The binder covers a mostly β-strand surface of its target, a UPF0033 domain-containing protein from Variovorax, where hydrophobic side chains lie among acidic and basic ones. All structures and binding effects described here are computed predictions, not laboratory measurements.

Target sequence: MHALLVDTRGTRCPTPLLRLRKALRRCEPGRVLELAADDPAAFIDIPRALAELPAQLFAVRDEGAYRVFVILRC

The binder is an antibody Fv, with its heavy chain (HC) and light chain (LC) each numbered sequentially.

Starting design: VH: QVQLVQSGAEVKKPGSSVKVSCKASGYTFTSAAIEWVRQAPGQGLEWMGIIFPRDGYTDYNQRFKGRVTITADESTSTAYMELSSLRSEDTAVYYCARRRLRGIRALDLWGQGTLVTVSS VL: DIVMTQTPLSLSVTPGQPASISCRSSQSVTVLDGKHFLHWYLQKPGQSPQLLIYEASNRFSGVPDRFSGSGSGTDFTLKISRVEAEDVGVYYCMQSLDIPVTFGQGTKLEIK

Here is the predicted structure of the unmutated complex.
């Protein structure tokens, strides 16, 4: 079973964070989200923004050309 | 009383599969992830993968992705790890461990370990 | 994969003396909000690993205050202020930021 995928590859700041915020509003507590991003700014912005969101960074998966942020909805 | 109890030791032949169980008690099973870590004799710890029991999310160490399957049964509060196409190099103690989704996000509870011996 | 390197790999300590174990990661395991995805475990002879320190510096419940952790980014340290006989075993650092989760090689602590 896959977690909810938020694919932001090919987009740039602020789009990855906006899509994350939208997905979190629709996501039940306890669910896992995967956010795929290839914008270097998102590698900084996503972890920072999670401190202000009902979510926490669980892990990062490095896919080479992009990263997947594994995020827990609180 | 919070514990993870694993199934007993197994002796397997090369090419077969093993399925190790990990029963949780004393906490809400879906409030934490279950991760699997193995340790070959005299060696260090090697992470195999994770499951989040509530939604079935899994992720694996790429070294094992083709051979390892992690599942969970919420009704019995039990996680399972199945390793296929066994080789002698898979001889190890297999641990399950808990990572809470809230609070401490380290492996704060470990099963007793299950020795799997693969020999001809 | 993030490679975790521990030094020393073996440590022989007289009871009551301090001990220090270093863990270095091949890339930062500290995110920009300051959270450290670095943890320390002890595996006593014949036992499962047990959590000692989580998120670099927080002692797990029941862990004596002679154990402390510090560090940030790529460099972390576990200290035991006064080693006791019950501290014998193998100490591991673990990073949980990047998949796959990886452990250091282990540091074997012995009493001399």
């Amino acid at each position: 079973m896959h977690a909810l995928l938020v694919d932001t590859r090919g987009t740039r700041c602020p789009t990855p964070l906006l899509r994350l915020r939208k997905a979190l509003r629709r996501c039940e507590p306890g669910r896992v989200l995967e956010l795929a991003a290839d914008d270097p700014a998102a590698f900084i912005d996503i972890p920072r923004a999670l401190a202000e969101l009902p979510a926490q960074l669980f892990a990062v998966r490095d896919e080479g050309a992009y990263r997947v942020f594994v995020i827990l909805r609180c | 009383q919070v514990q993870l109890v694993q199934s007993g030791a197994e002796v397997k032949k090369p090419g077969s599969s093993v399925k190790v169980s990990c029963k949780a008690s004393g906490y809400t099973f879906t409030s934490a992830a279950i991760e699997w870590v193995r340790q070959a004799p005299g060696q260090g710890l090697e992470w195999m993968g994770i499951i989040f029991p509530r939604d079935g999310y899994t992720d694996y160490n790429q070294r094992f992705k083709g051979r390892v399957t992690i599942t969970a049964d919420e009704s019995t509060s039990t996680a399972y790890m199945e390793l296929s196409s066994l080789r002698s190099e898979d001889t190890a103690v297999y641990y399950c461990a808990r990572r809470r989704l809230r609070g401490i996000r380290a492996l704060d509870l470990w099963g007793q370990g299950t020795l799997v011996t693969v020999s001809s | 994969d993030i490679v975790m390197t521990q030094t020393p790999l073996s440590l022989s300590v007289t009871p009551g003396q301090p001990a220090s174990i270093s863990c270095r990661s091949s890339q930062s395991v500290t995110v920009l909000d300051g959270k450290h995805f670095l943890h320390w475990y002890l595996q006593k002879p014949g036992q499962s690993p047990q959590l000692l320190i989580y998120e670099a510096s927080n002692r797990f419940s029941g862990v004596p205050d002679r154990f402390s952790g510090s560090g940030s980014g790529t460099d972390f340290t576990l200290k035991i202020s006064r080693v006791e006989a019950e501290d014998v075993g193998v100490y591991y650092c673990m990073q949980s930021l990047d998949i796959p989760v990886t452990f250091g090689q282990g540091t074997k602590l012995e009493i001399k």

Each trial makes one or more replacements in the template, meaning the best design so far.

Trial 1. Is the LC I99F variant predicted to bind less or more avidly than the template?

Result: Less avidly. In CDR-L3, LC Ile99 rests against target Ala59 and Arg61 and shares a backbone hydrogen bond with Val60. The phenylalanine variant yields no reliable bound structure, so its contacts are unknown. The ring may be too bulky for this spot.

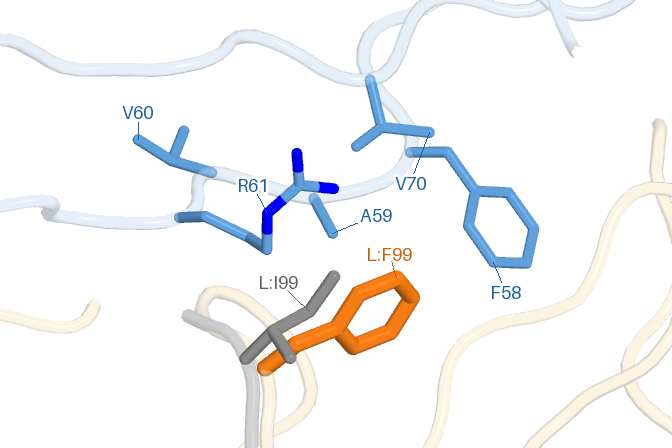
LC I99F near target Ala59, Val60 and Arg61, with the old side chain gray, the new one orange and target residues blue. Here and below, any dashes link polar atoms that lie close in one sampled model; the discussion ignores those that don't recur across predictions.

Trial 2. Does LC L97N retain less predicted affinity than the template?

Result: Yes, it retains less. LC Leu97, also in CDR-L3, pairs its backbone with that of target Val60. With asparagine, the binder cannot be placed with confidence. Asparagine has the same backbone groups, so the polar side chain may instead unsettle the loop that presents them.

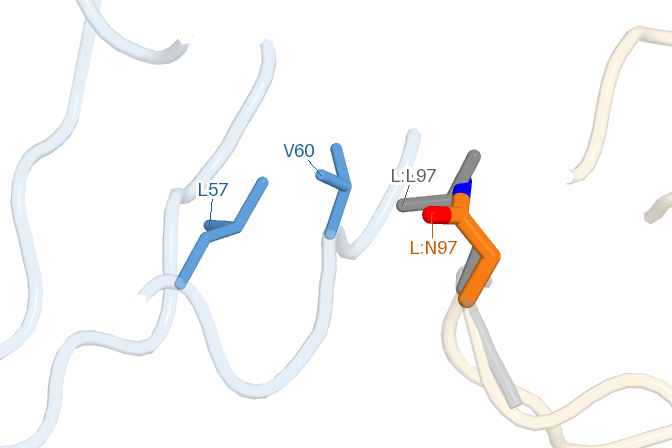
LC L97N with target Leu57 and Val60.

Trial 3. Is LC D98Q a gain or a loss for binding?

Result: A large predicted gain, and this variant becomes the template. LC Asp98 in CDR-L3 only grazes target Val60, while glutamine brushes both Val60 and Asp62. Such faint contacts hardly explain the size of the gain. Removing a negative charge near target Asp62 may relieve repulsion.

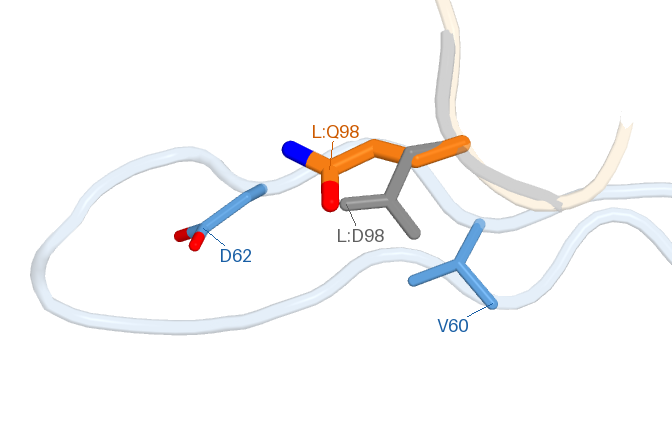
LC D98Q with target Val60 and Asp62.

Trial 4. Does HC Y57M hurt binding?

Result: No, predicted binding is essentially unchanged, and the template stays. HC Tyr57 in CDR-H2 lies across target Ala3, Val32, Glu34 and Val70 and hydrogen-bonds to Glu34. Methionine gives up the bond but touches the same residues, suggesting that nonpolar coverage matters more here. Elsewhere, CDR-H3 gains contact with target Phe58 and Leu72, while HC Asp55 stops packing against target Arg31.

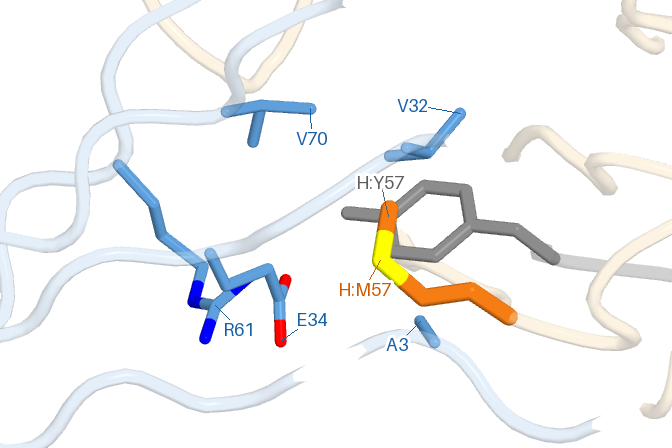
HC Y57M with target Ala3, Val32, Glu34 and Val70.

Trial 5. Is HC F52W/D55K expected to bind less or more avidly than the template?

Result: Far less avidly. Both positions are in CDR-H2. Tryptophan keeps the contacts of HC Phe52 with target Val32 and Phe58. Lysine loses the salt bridge from HC Asp55 to target Arg31 and the hydrogen bond to the Val32 backbone, pairing its own backbone with target Met1 instead. A positive charge near Arg31 is a plausible liability, but the larger ring could also contribute.

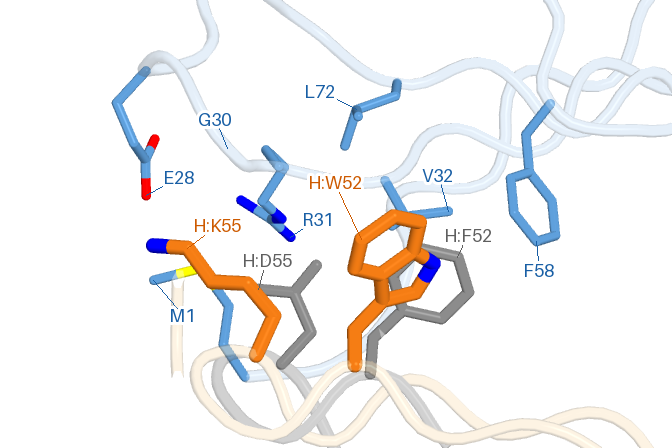
HC F52W/D55K with target Met1, Arg31, Val32 and Phe58.

Trial 6. Does HC D59R/LC L32G retain less affinity than the template?

Result: No, it is predicted to hold more, and both replacements enter the template. HC Asp59 in CDR-H2 forms a salt bridge with target Arg61 but sits near acidic Glu34. Arginine reverses this, bridging to Glu34 while lying against the like-charged Arg61. In CDR-L1, glycine removes the contact of LC Leu32 with target Ile44. Pairing with Glu34 may be the better arrangement, though neither replacement is tested alone.

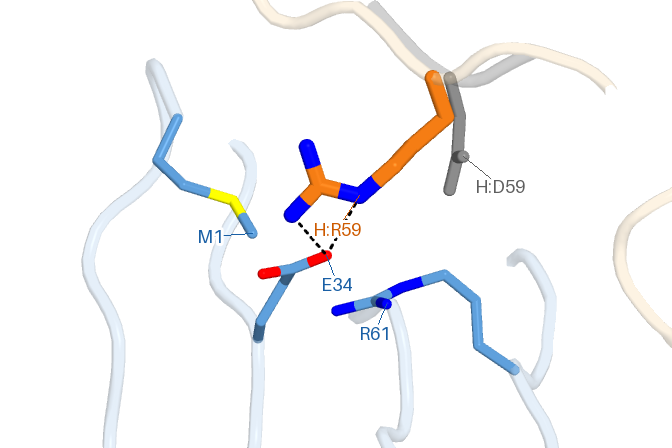
HC D59R with target Met1, Glu34 and Arg61.

Trial 7. Is HC R54N/LC I99V a gain or a loss for binding?

Result: A large predicted loss. HC Arg54 in CDR-H2 forms a salt bridge with target Glu28 and a hydrogen bond to the Pro29 backbone. Asparagine trades these for a bond to the Gly30 backbone. LC Val99 keeps its links to target Val60 and Arg61 but no longer reaches Ala59. This trial alone cannot divide the cost between the two.

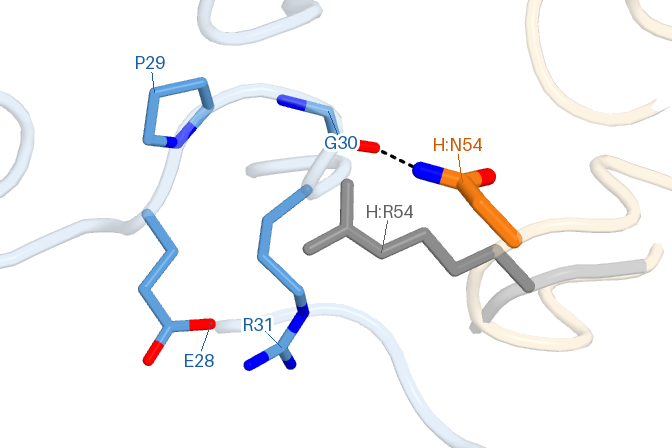
HC R54N with target Glu28, Pro29, Gly30 and Arg31.

Trial 8. Does HC D55R hurt binding?

Result: Yes, it hurts predicted binding. In the current template, HC Asp55 touches target Arg31 and Val32 and hydrogen-bonds to the Val32 backbone. Arginine keeps only the Arg31 contact, putting like charges together, and the salt bridge from HC Arg54 to target Glu28 disappears. Repulsion is a likely reason, consistent with the lysine in trial 5.

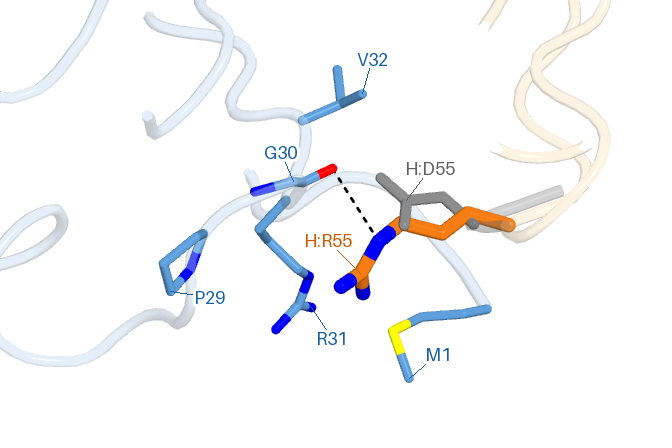
HC D55R with target Gly30, Arg31 and Val32.

Trial 9. Is HC D55N predicted to bind less or more avidly than the template?

Result: About equally avidly, so the aspartate stays. Asparagine exchanges the contacts with target Arg31 and Val32 for a backbone hydrogen bond with Met1, and HC Arg54 again loses its bridge to target Glu28. These losses seem tolerable, which points to the added positive charge as the trouble in trial 8.

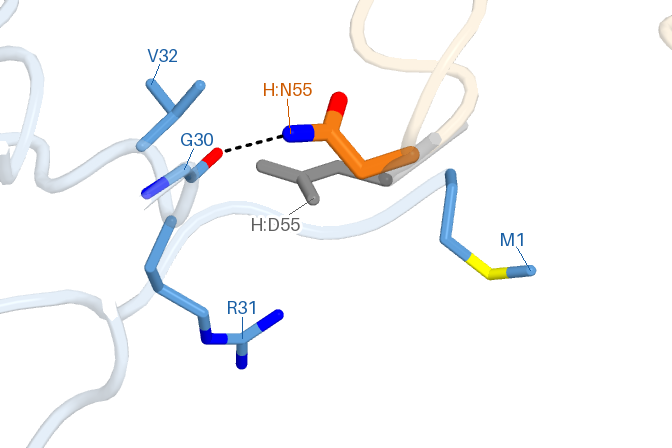
HC D55N with target Met1, Arg31 and Val32.

Trial 10. Does HC E35P retain less computed affinity than the template?

Result: Yes, it retains less. Neither residue at this CDR-H1 position makes lasting contact with the target, and the mixed shifts around target Phe58 and Val60 offer no clear explanation. Proline restricts the backbone and lacks an amide hydrogen, so it may disturb the structure supporting the binding loops.

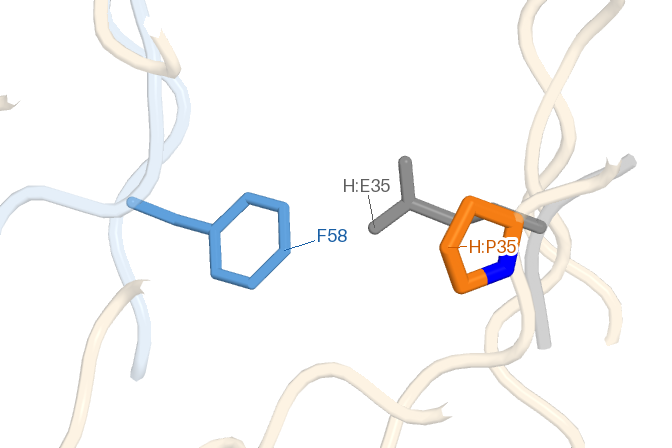
HC E35P with target Phe58.

Trial 11. Is LC I99V by itself a gain or a loss for binding?

Result: A large predicted loss. Valine, one carbon smaller than isoleucine, preserves the backbone bond with target Val60 and the contact with Arg61 but again misses Ala59. HC Arg105 also comes away from target Phe58. This replacement could account for trial 7 on its own, leaving the effect of HC R54N unresolved. Since phenylalanine also fares worse, the site appears to need a close fit in size and shape.

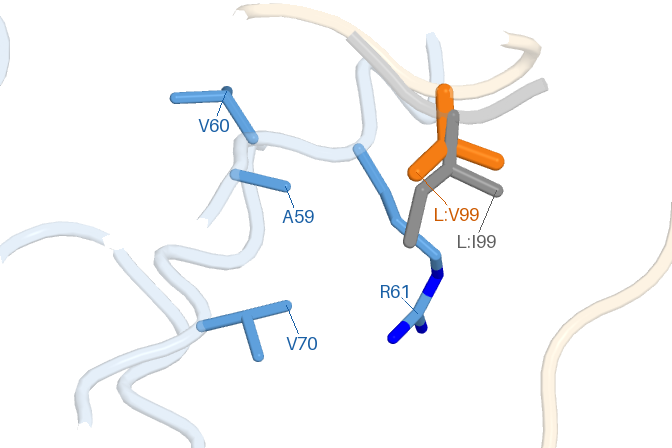
LC I99V with target Ala59, Val60 and Arg61.

Trial 12. Does HC D55H/R105L hurt binding?

Result: No, modelled binding is essentially unchanged, and neither replacement is kept. HC His55 touches target Met1 and Arg31, with a backbone bond to Met1 in place of aspartate's bond to Val32. The bridge from HC Arg54 to target Glu28 is lost. In CDR-H3, HC Arg105 hydrogen-bonds to target Gln56 and leans on Phe58, whereas leucine only skims Gln56 and Leu57. Both positions seem to allow some change, unless opposing effects cancel.

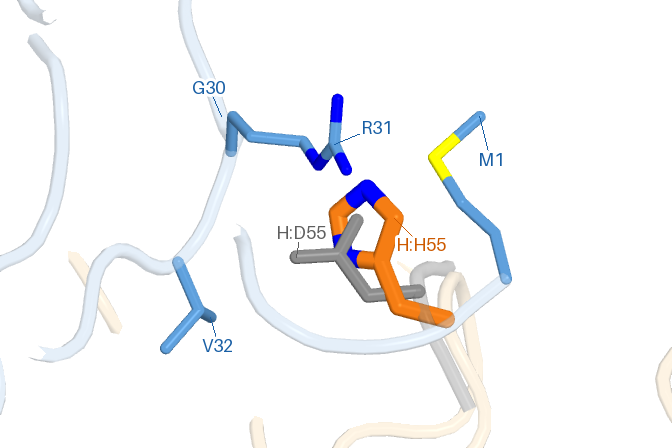
HC D55H with target Met1, Arg31 and Val32.

Trial 13. Is HC R59D/LC H36F expected to bind less or more avidly than the template?

Result: Less avidly. HC Asp59 regains its salt bridge with target Arg61 but again faces the negative charge of Glu34. LC position 36 in CDR-L1 has no stable target contact with either side chain, although neighboring LC Phe37 loses hold of target Leu57. The outcome fits a preference for HC Arg59, but a disturbed CDR-L1 could also explain it.

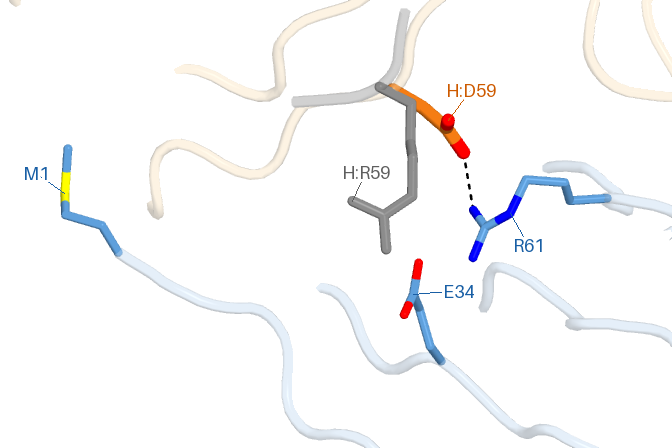
HC R59D with target Met1, Glu34 and Arg61.

Trial 14. Does LC V31G retain less predicted affinity than the template?

Result: No, it retains about the same, and the valine stays. LC Val31 in CDR-L1 sits against target Pro47, in a helix, and Leu57, in a strand. Glycine loses both contacts, while HC Arg105 exchanges its contact with target Phe58 for a hydrogen bond to the Leu57 backbone. The valine's packing apparently adds little or is readily compensated.

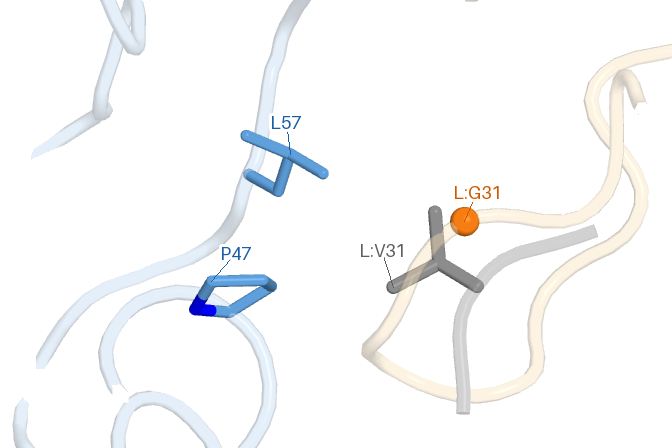
LC V31G with target Pro47 and Leu57.

Trial 15. Is HC F52R/LC V31Y a gain or a loss for binding?

Result: A large predicted loss. LC Tyr31 still touches target Pro47 and Leu57. HC Arg52 keeps contact with target Val32 and bonds to the Gly30 backbone but leaves Phe58. Despite some new contacts elsewhere, HC Arg54 loses its bridge to target Glu28, HC Asp55 its bond to target Val32, and LC Phe37 its contact with target Leu57. Replacing a ring with a charge on a hydrophobic patch is a plausible cause, though the tyrosine may share responsibility.

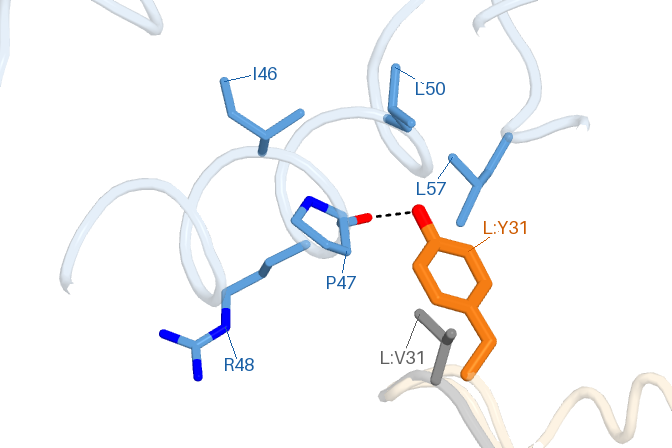
LC V31Y with target Ile46, Pro47, Leu50 and Leu57.

Trial 16. Does HC Y57F hurt binding?

Result: Yes, it hurts predicted binding. Without tyrosine's hydroxyl, the ring still covers target Ala3, Val32 and Glu34 but loses both the Glu34 hydrogen bond and the Val70 contact. Methionine, on an earlier template, also lacks that bond yet reaches Val70 at no predicted cost. Reach to Val70 therefore seems the likelier explanation.

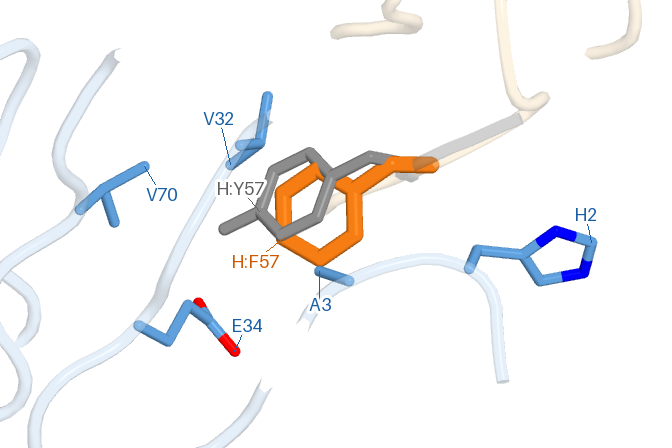
HC Y57F with target Ala3, Val32, Glu34 and Val70.

The best design overall is the template from trial 6, carrying HC D59R and LC L32G/D98Q. It is predicted to bind far better than the starting design, with moderate confidence in the modelled interface.

Final design: VH: QVQLVQSGAEVKKPGSSVKVSCKASGYTFTSAAIEWVRQAPGQGLEWMGIIFPRDGYTRYNQRFKGRVTITADESTSTAYMELSSLRSEDTAVYYCARRRLRGIRALDLWGQGTLVTVSS VL: DIVMTQTPLSLSVTPGQPASISCRSSQSVTVGDGKHFLHWYLQKPGQSPQLLIYEASNRFSGVPDRFSGSGSGTDFTLKISRVEAEDVGVYYCMQSLQIPVTFGQGTKLEIK

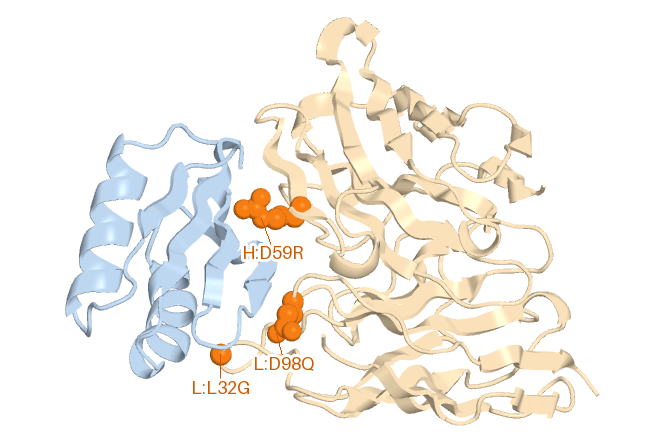
The whole final complex, with the target pale blue, the binder pale orange and the side chains that differ from the start as orange spheres.

The predictions favor a binder that covers the target's hydrophobic strands and pairs its CDR-L3 backbone with target Val60. The clearest preference is for LC Ile99, which reaches target Ala59, supported by leucine at LC position 97. HC position 57 does best with a side chain that reaches target Val70, such as tyrosine or methionine. HC Ile50, Phe52 and Arg99 surround target Phe58, and keeping HC Phe52 is prudent, although it is only ever replaced alongside another residue.

Around this core, the predictions favor neutral glutamine over aspartate at LC position 98, near target Asp62, and an acidic or neutral polar residue at HC position 55, beside target Arg31. More tentatively, they favor HC Arg59 facing target Glu34, in company with LC Gly32. LC Val31 appears dispensable, as perhaps is HC Arg105. They argue against a positive charge at HC position 55, phenylalanine at HC position 57, proline at HC position 35, asparagine at LC position 97, and either shrinking or enlarging LC Ile99.